User: The target is a type II toxin-antitoxin system HicA family toxin from Bacillota.

Target sequence: MPHYEKLYRKMKNNPKDVRFEDLEKLMTRVGGFETLPGKGDHVVFVHPDTGVQITVDTRGKRKPLKRYIVNDCLKLFDELNPDFGKEE

Starting nanobody, numbered sequentially along the chain: EVQLVESGGGLVQPGGSLTLSCAASGFTYDKTFMAWYRQAPGKKRELVAAIISSGPTFYMDSVKGRFTISRDNAKNSVYLQMNSLRAEDTAVYYCARLDRGYGFKLSWGQGTLVTVSS

Predicted starting complex, target first:
């Protein structure tokens, strides 16, 4: 089983306990997103094929991300990767 | 086949407001990714705002707090409320919809011109 399917499932099940490093792995290595620096400790995920961007406050990368941001990133990921995690 | 028709463009002074509308006609999917793009002369087309099927909205940094995308699924329409307009917002604005057939493909409207000038 690919490591990223396990990571995705953990994030879906417990979005309040997600750190930036894990979200970045999923979004960039599977999700088709790239990163750009934002202001301060913010990072921008950019989806090149659509141009969609989402700005994430990394919270210094040591605190869990806000649940709302994790959920929005996952909803965007699901919209753009509808077959991921649904394989038999 | 989906057809997208934009309206609401025009000439406005800096600081002004406009509302763009995009109506879909023909066969359509309910609740799909829809977005506004813009293209100024000599520049690449860029995403302005998007709304995804589950509801969340996404904006380019330069329009955050000034532009609002919304959707009325009963009318198969998406809107872009543009406030505090600046000269740099001058562009042809295009409505786009994600076609969920083969691969990743966007359907485009013909565009509506927005000019922000004194």
């Amino acid at each position: 089983m690919p490591h990223y399917e396990k990571l995705y499932r953990k994030m879906k099940n417990n979005p309040k306990d997600v750190r930036f490093e894990d979200l970045e792995k999923l979004m960039t290595r599977v999700g088709g997103f790239e990163t750009l620096p934002g202001k301060g400790d913010h990072v921008v995920f950019v989806h090149p094929d659509t141009g969609v961007q989402i700005t994430v406050d990394t919270r210094g990368k040591r605190k869990p991300l806000k649940r709302y941001i994790v959920n929005d990133c996952l909803k965007l990921f699901d919209e753009l990767n509808p077959d991921f995690g649904k394989e038999e | 086949e989906v057809q997208l028709v934009e309206s609401g463009g025009g000439l406005v002074q800096p600081g002004g407001s406009l509302t763009l509308s995009c109506a879909a006609s023909g066969f359509t999917y309910d609740k799909t990714f829809m977005a506004w793009y813009r293209q100024a002369p000599g520049k690449k087309r860029e995403l302005v705002a998007a709304i995804i099927s589950s509801g969340p909205t996404f904006y380019m940094d330069s329009v955050k707090g000034r532009f609002t995308i919304s959707r009325d699924n009963a009318k198969n329409s998406v809107y872009l409320q543009m406030n505090s307009l600046r000269a740099e917002d001058t562009a042809v604005y295009y409505c786009a919809r994600l076609d969920r057939g083969y691969g990743f493909k966007l359907s485009w409207g013909q565009g509506t011109l927005v000019t922000v000038s004194s």

Expert: All structures and changes in binding discussed here are computed predictions, with no measurement to confirm them.

User: The nanobody's Ser54, in CDR2, only grazes the target's Lys75. What happens with aspartate in place of Ser54?

Expert: The mutant is a poorer predicted binder than the starting sequence, which remains the baseline. No reliable bound arrangement emerges, so the cause is uncertain. A carboxylate near a lysine looks attractive, but an exposed charge pair may not repay the cost of shedding water.

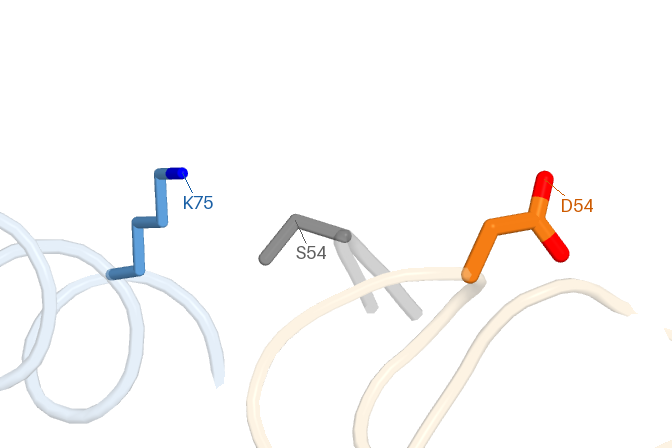
Aspartate in place of Ser54, overlaid on the earlier pose near target Lys75, with the old side chain gray, the new one orange and target residues blue. These views use one predicted model apiece and draw its polar contacts as dashes; the discussion ignores those that don't recur across predictions.

User: What about serine in place of Phe58? That CDR2 ring rests against the target's Val52, Ile54 and Leu76.

Expert: Serine is predicted to diminish binding. The complex cannot be modelled with confidence, but a small polar side chain would probably leave this hydrophobic patch, where a target strand meets a helix, poorly covered.

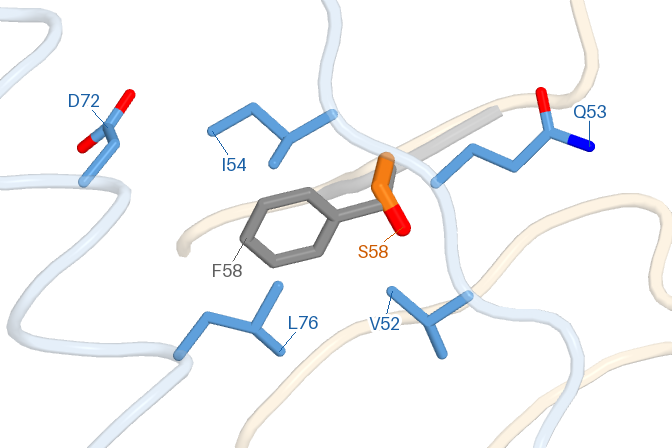
Serine in place of Phe58, overlaid on the earlier pose with target Val52, Ile54 and Leu76.

User: Ile52 in CDR2 lies against Lys75, Leu76 and Glu79 on the target helix. How does leucine in place of Ile52 fare?

Expert: It is predicted to be tolerated, with essentially no change, and the baseline keeps isoleucine. Leucine meets the same target residues, suggesting that an aliphatic side chain of equal size can do the job despite its different branching.

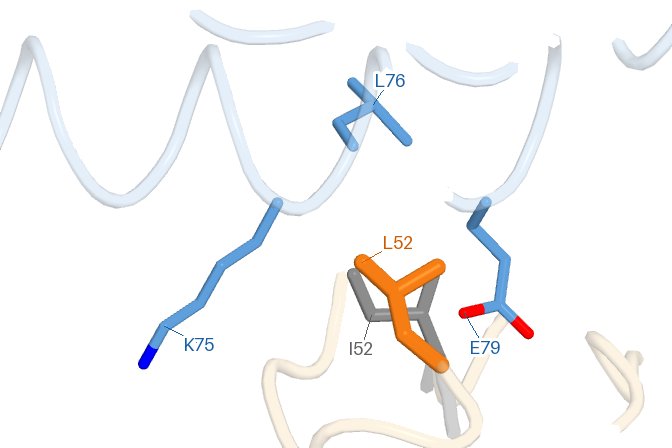
Leucine in place of Ile52, beside target Lys75, Leu76 and Glu79.

User: And threonine in place of Ala50, a CDR2 residue in faint contact with the target's Val52?

Expert: This mutation is disfavored by the calculation. There is no dependable model of its contacts, though a branched, partly polar side chain may fit badly where only a methyl group sat beside the valine.

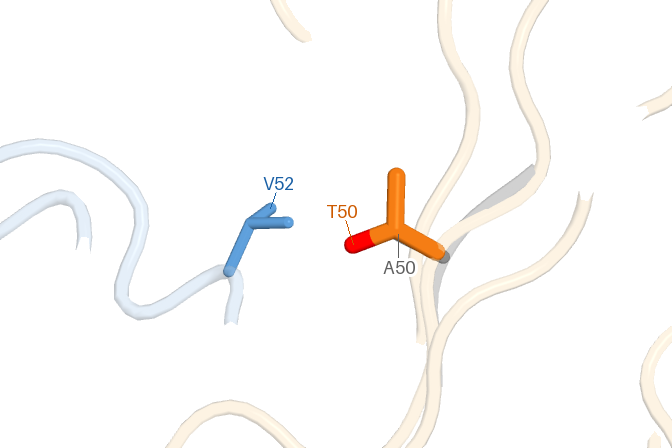
Threonine in place of Ala50, overlaid on the earlier pose near target Val52.

User: Pro56 in CDR2 just brushes the target's Lys75. What does serine in place of Pro56 do?

Expert: It is predicted to boost binding, and this mutant becomes the baseline. Serine touches Lys75 just as lightly, while the nanobody's Phe104 loses contact with the target's Thr50. The contacts do not explain the gain; removing proline's backbone constraint may let the loop settle more comfortably.

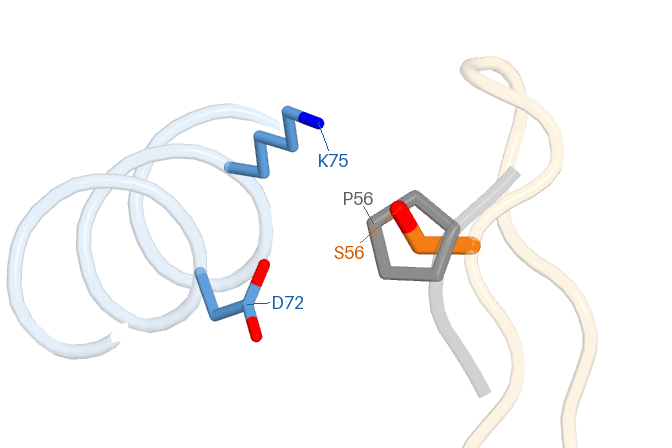
Serine in place of Pro56, near target Asp72 and Lys75.

User: Ser53 in CDR2 hydrogen-bonds to the target's Glu79 through both backbone and side chain. What about arginine in place of Ser53?

Expert: Arginine is computed to be unfavorable. The backbone bond survives and the nanobody's Phe104 regains target Thr50, but the side-chain bond disappears. Despite its complementary charge, arginine is probably too long to engage a carboxylate held so near the backbone.

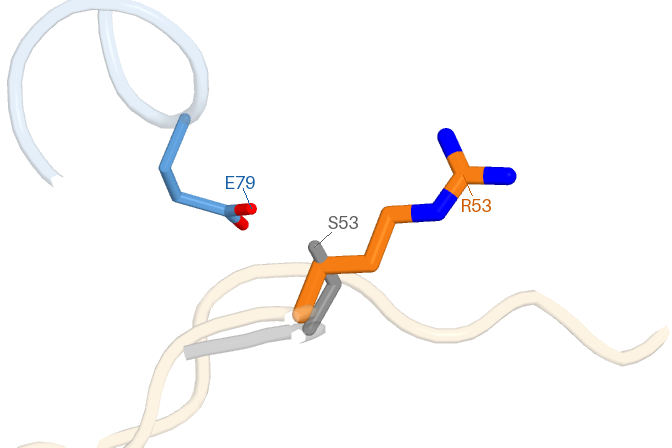
Arginine in place of Ser53, beside target Glu79.

User: How does lysine in place of Phe58 do, given the ring's contacts with target Val52, Ile54 and Leu76?

Expert: It is a far poorer predicted binder. Its placement on the target is uncertain, but putting a charge against those nonpolar side chains would likely add a penalty to the loss of the ring.

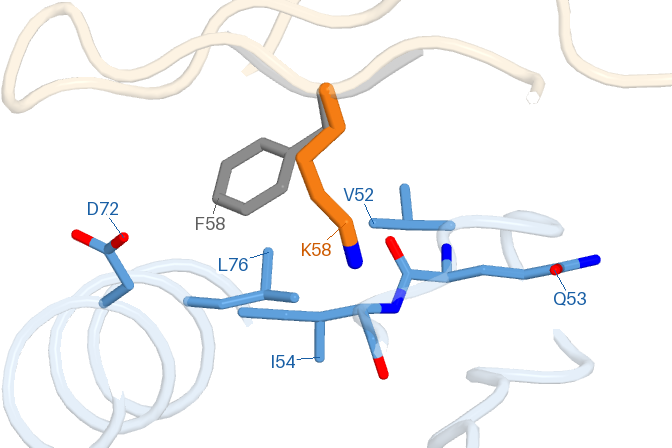
Lysine in place of Phe58, overlaid on the earlier pose with target Val52, Ile54 and Leu76.

User: Tyr29 in CDR1 has no lasting contact with the target. What comes of valine in place of Tyr29?

Expert: The mutation is strongly favored by the calculation and joins Ser56 in the baseline. Valine makes no lasting contact either, but the interface shifts. The nanobody's Phe58 reaches target Asp72, its Asp61 hydrogen-bonds to target Thr55, and its Phe104 returns to target Thr50. Meanwhile its Phe33 loses a backbone hydrogen bond to target Glu79, and its Ile52 leaves target Leu76. The benefit is presumably indirect, perhaps through a change in the shape of CDR1.

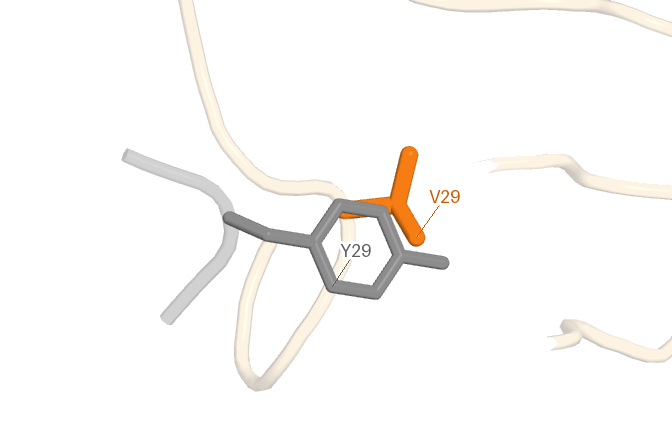
Valine in place of Tyr29, with the old nanobody overlaid on the new pose and no target residue near enough to draw.

User: The nanobody's Ile52 now touches target Lys75 and Glu79. What about phenylalanine in place of Ile52?

Expert: That is predicted to be very damaging. No trustworthy binding mode is found, and a rigid ring may simply be too bulky for the space against the helix.

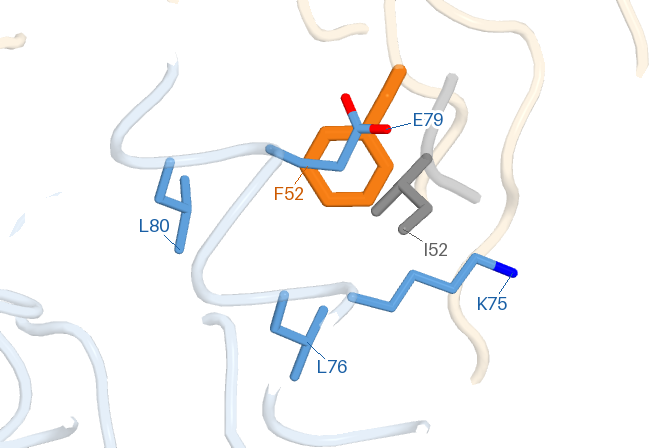
Phenylalanine in place of Ile52, with target Lys75, Leu76, Glu79 and Leu80.

User: Leu106 in CDR3 makes no consistent target contact. How about methionine in place of Leu106?

Expert: Methionine is predicted to be advantageous and is carried forward with Val29 and Ser56. It also has no consistent partner on the target, so the contacts offer no explanation. Its flexible chain might help CDR3 sit against the rest of the nanobody.

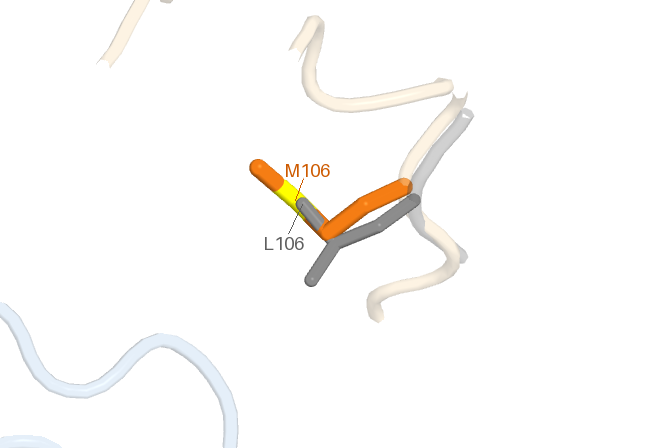
Methionine in place of Leu106, with no target residue near enough to draw.

User: What happens with tyrosine in place of Ser53, whose backbone and hydroxyl both bond to target Glu79?

Expert: Predicted binding is greatly diminished. Tyrosine keeps the backbone bond and leans on Glu79, but the side-chain bond is gone. So is a hydrogen bond that the baseline makes from Arg100, in CDR3, to the Glu79 backbone. Tyrosine's hydroxyl probably sits too far out to stand in for serine's.

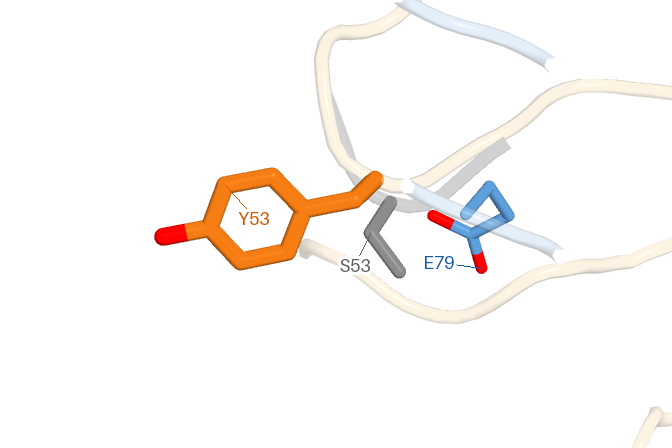
Tyrosine in place of Ser53, beside target Glu79.

User: And phenylalanine in place of Ser53, at that same contact with target Glu79?

Expert: It is strongly disfavored by the calculation. Only the backbone bond remains at this position, while the nanobody's Arg100 loses its bond to Glu79 and its Phe58 loses target Asp72. Together with arginine and tyrosine, this suggests that the site needs a short hydrogen-bond donor.

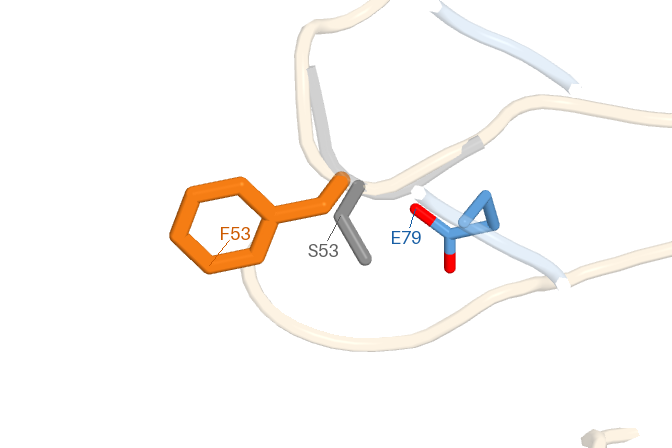
Phenylalanine in place of Ser53, beside target Glu79.

User: The nanobody's Ala50 scarcely reaches target Val52. What does methionine in place of Ala50 give?

Expert: It gives a much poorer predicted binder. Methionine contacts target Val52 and Leu76, and the nanobody's Phe33 also meets Val52, but its Phe58 loses Val52 and picks up target Lys75. The longer side chain seems to crowd the ring out of position. With threonine also disfavored, there is probably little spare room here.

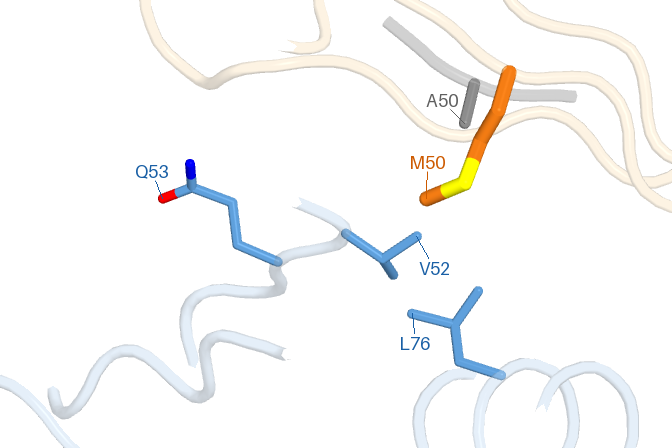
Methionine in place of Ala50, with target Val52, Gln53 and Leu76.

User: In the baseline carrying Met106, Ile52 touches target Lys75, Leu76 and Glu79. How does phenylalanine in place of Ile52 fare in this setting?

Expert: It is again computed to be highly unfavorable, and again yields no convincing complex. The same result in both backgrounds points to a poor fit of the ring itself.

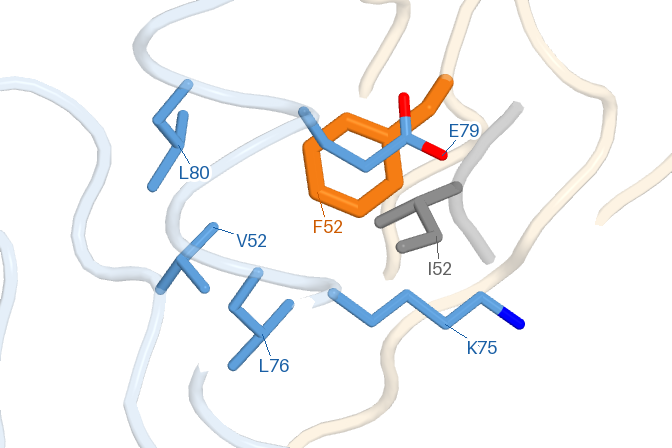
Phenylalanine in place of Ile52, with target Val52, Lys75, Leu76, Glu79 and Leu80.

User: The nanobody's Phe58 currently covers target Val52, Ile54, Asp72 and Leu76. What about methionine in place of Phe58?

Expert: This is predicted to diminish binding sharply. Methionine holds only Val52 and Leu76. The nanobody's Phe33 gains target Val52, but its Ile52 loses target Lys75, and its Asp61 and Arg100 lose their hydrogen bonds to the target. Hydrophobic character alone appears insufficient; the broad, flat ring may also steady the surrounding interface.

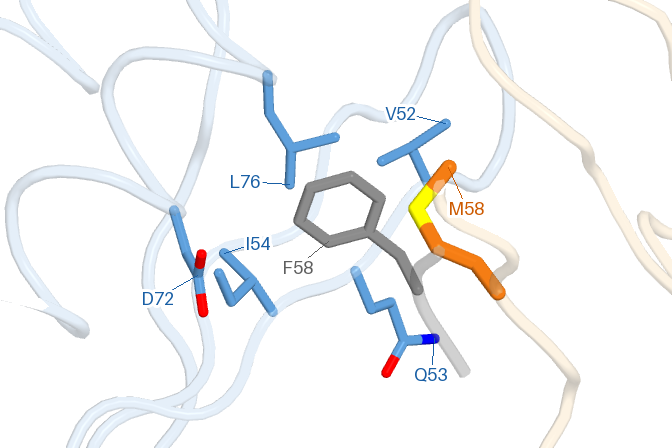
Methionine in place of Phe58, with target Val52, Ile54, Asp72 and Leu76.

User: Arg100 in CDR3 hydrogen-bonds to the backbone of target Glu79. What follows from proline in place of Arg100?

Expert: Proline is predicted to be damaging. It nestles against target Glu79, Leu80 and Pro82, while the nanobody's Phe33 gains target Leu80 and its Leu98 gains target Thr50. The added packing apparently fails to make up for the lost hydrogen bond, and proline may also strain the loop.

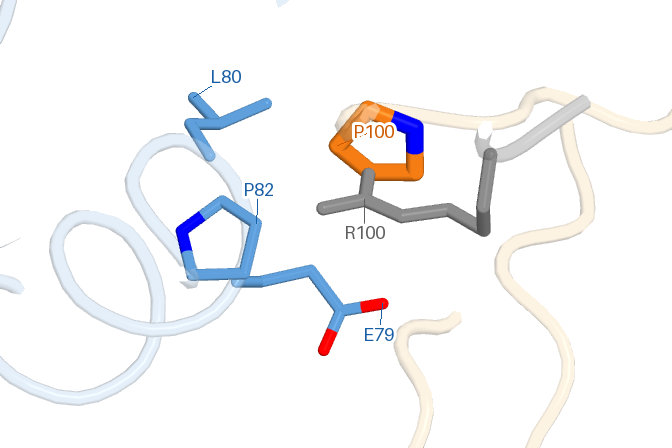
Proline in place of Arg100, with the old nanobody overlaid on the new pose near target Glu79, Leu80 and Pro82.

User: And lysine in place of Ile52, which sits against target Lys75, Leu76 and Glu79?

Expert: The calculation heavily disfavors it and gives no reliable picture of its contacts. Lysine could in principle pair with Glu79, but it would likely bring a positive charge near Lys75 while giving up compact nonpolar packing.

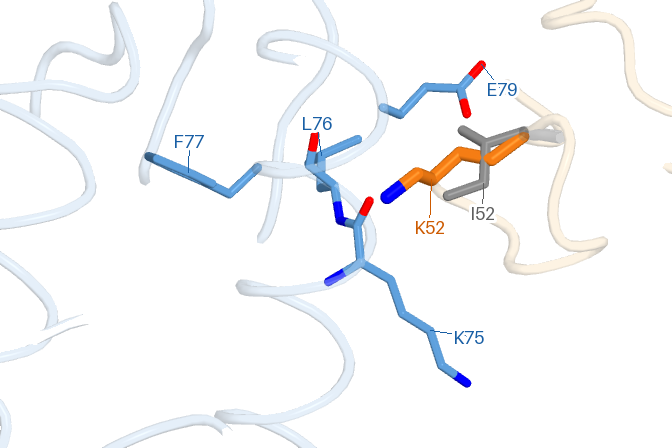
Lysine in place of Ile52, overlaid on the earlier pose with target Lys75, Leu76 and Glu79.

User: Which mutant ranks highest overall?

Expert: The one with valine in place of Tyr29, serine in place of Pro56 and methionine in place of Leu106. It is a far better predicted binder than the starting nanobody, and its interface is modelled with confidence.

Its sequence: EVQLVESGGGLVQPGGSLTLSCAASGFTVDKTFMAWYRQAPGKKRELVAAIISSGSTFYMDSVKGRFTISRDNAKNSVYLQMNSLRAEDTAVYYCARLDRGYGFKMSWGQGTLVTVSS

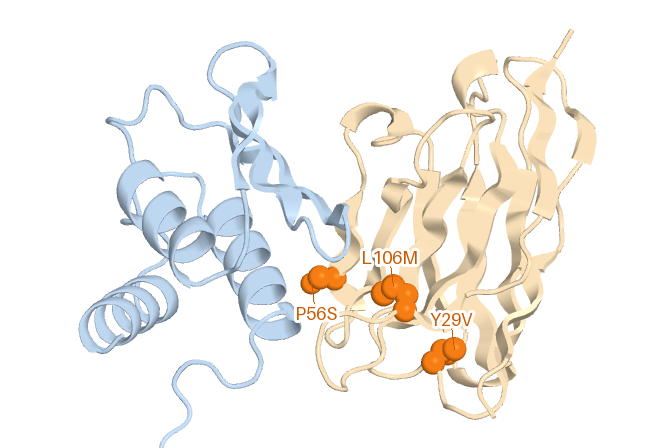
The whole final complex, with the target pale blue, the nanobody pale orange and the side chains that differ from the start as orange spheres.

User: What does this target want from a binder?

Expert: The predictions favor close-fitting nonpolar cover for the target's Val52, Ile54 and Leu76, together with hydrogen bonds to its Glu79. On the nanobody, that means phenylalanine at 58, a medium aliphatic side chain such as isoleucine or leucine at 52, and a small alanine at 50. For Glu79, they favor the short hydroxyl of Ser53 and a donor such as Arg100 to reach the target backbone.

Other modelled contacts surround this core, though no mutant tests them directly. The nanobody's Phe104 lies against target His47, Asp49, Thr50 and Leu80, its Phe33 against target Glu79, and its Leu47 against target Gly51 and Val52. Its Tyr37 bonds to the backbone of target Thr50, and its Asp61 to target Thr55.

The predictions disfavor larger residues at nanobody positions 50 and 53, a ring or a positive charge at 52, aspartate at 54, loss of the ring at 58 and proline at 100, even when new contacts appear. They favor keeping the core intact, with the gains coming from Val29, Ser56 and Met106, which touch the target lightly or not at all.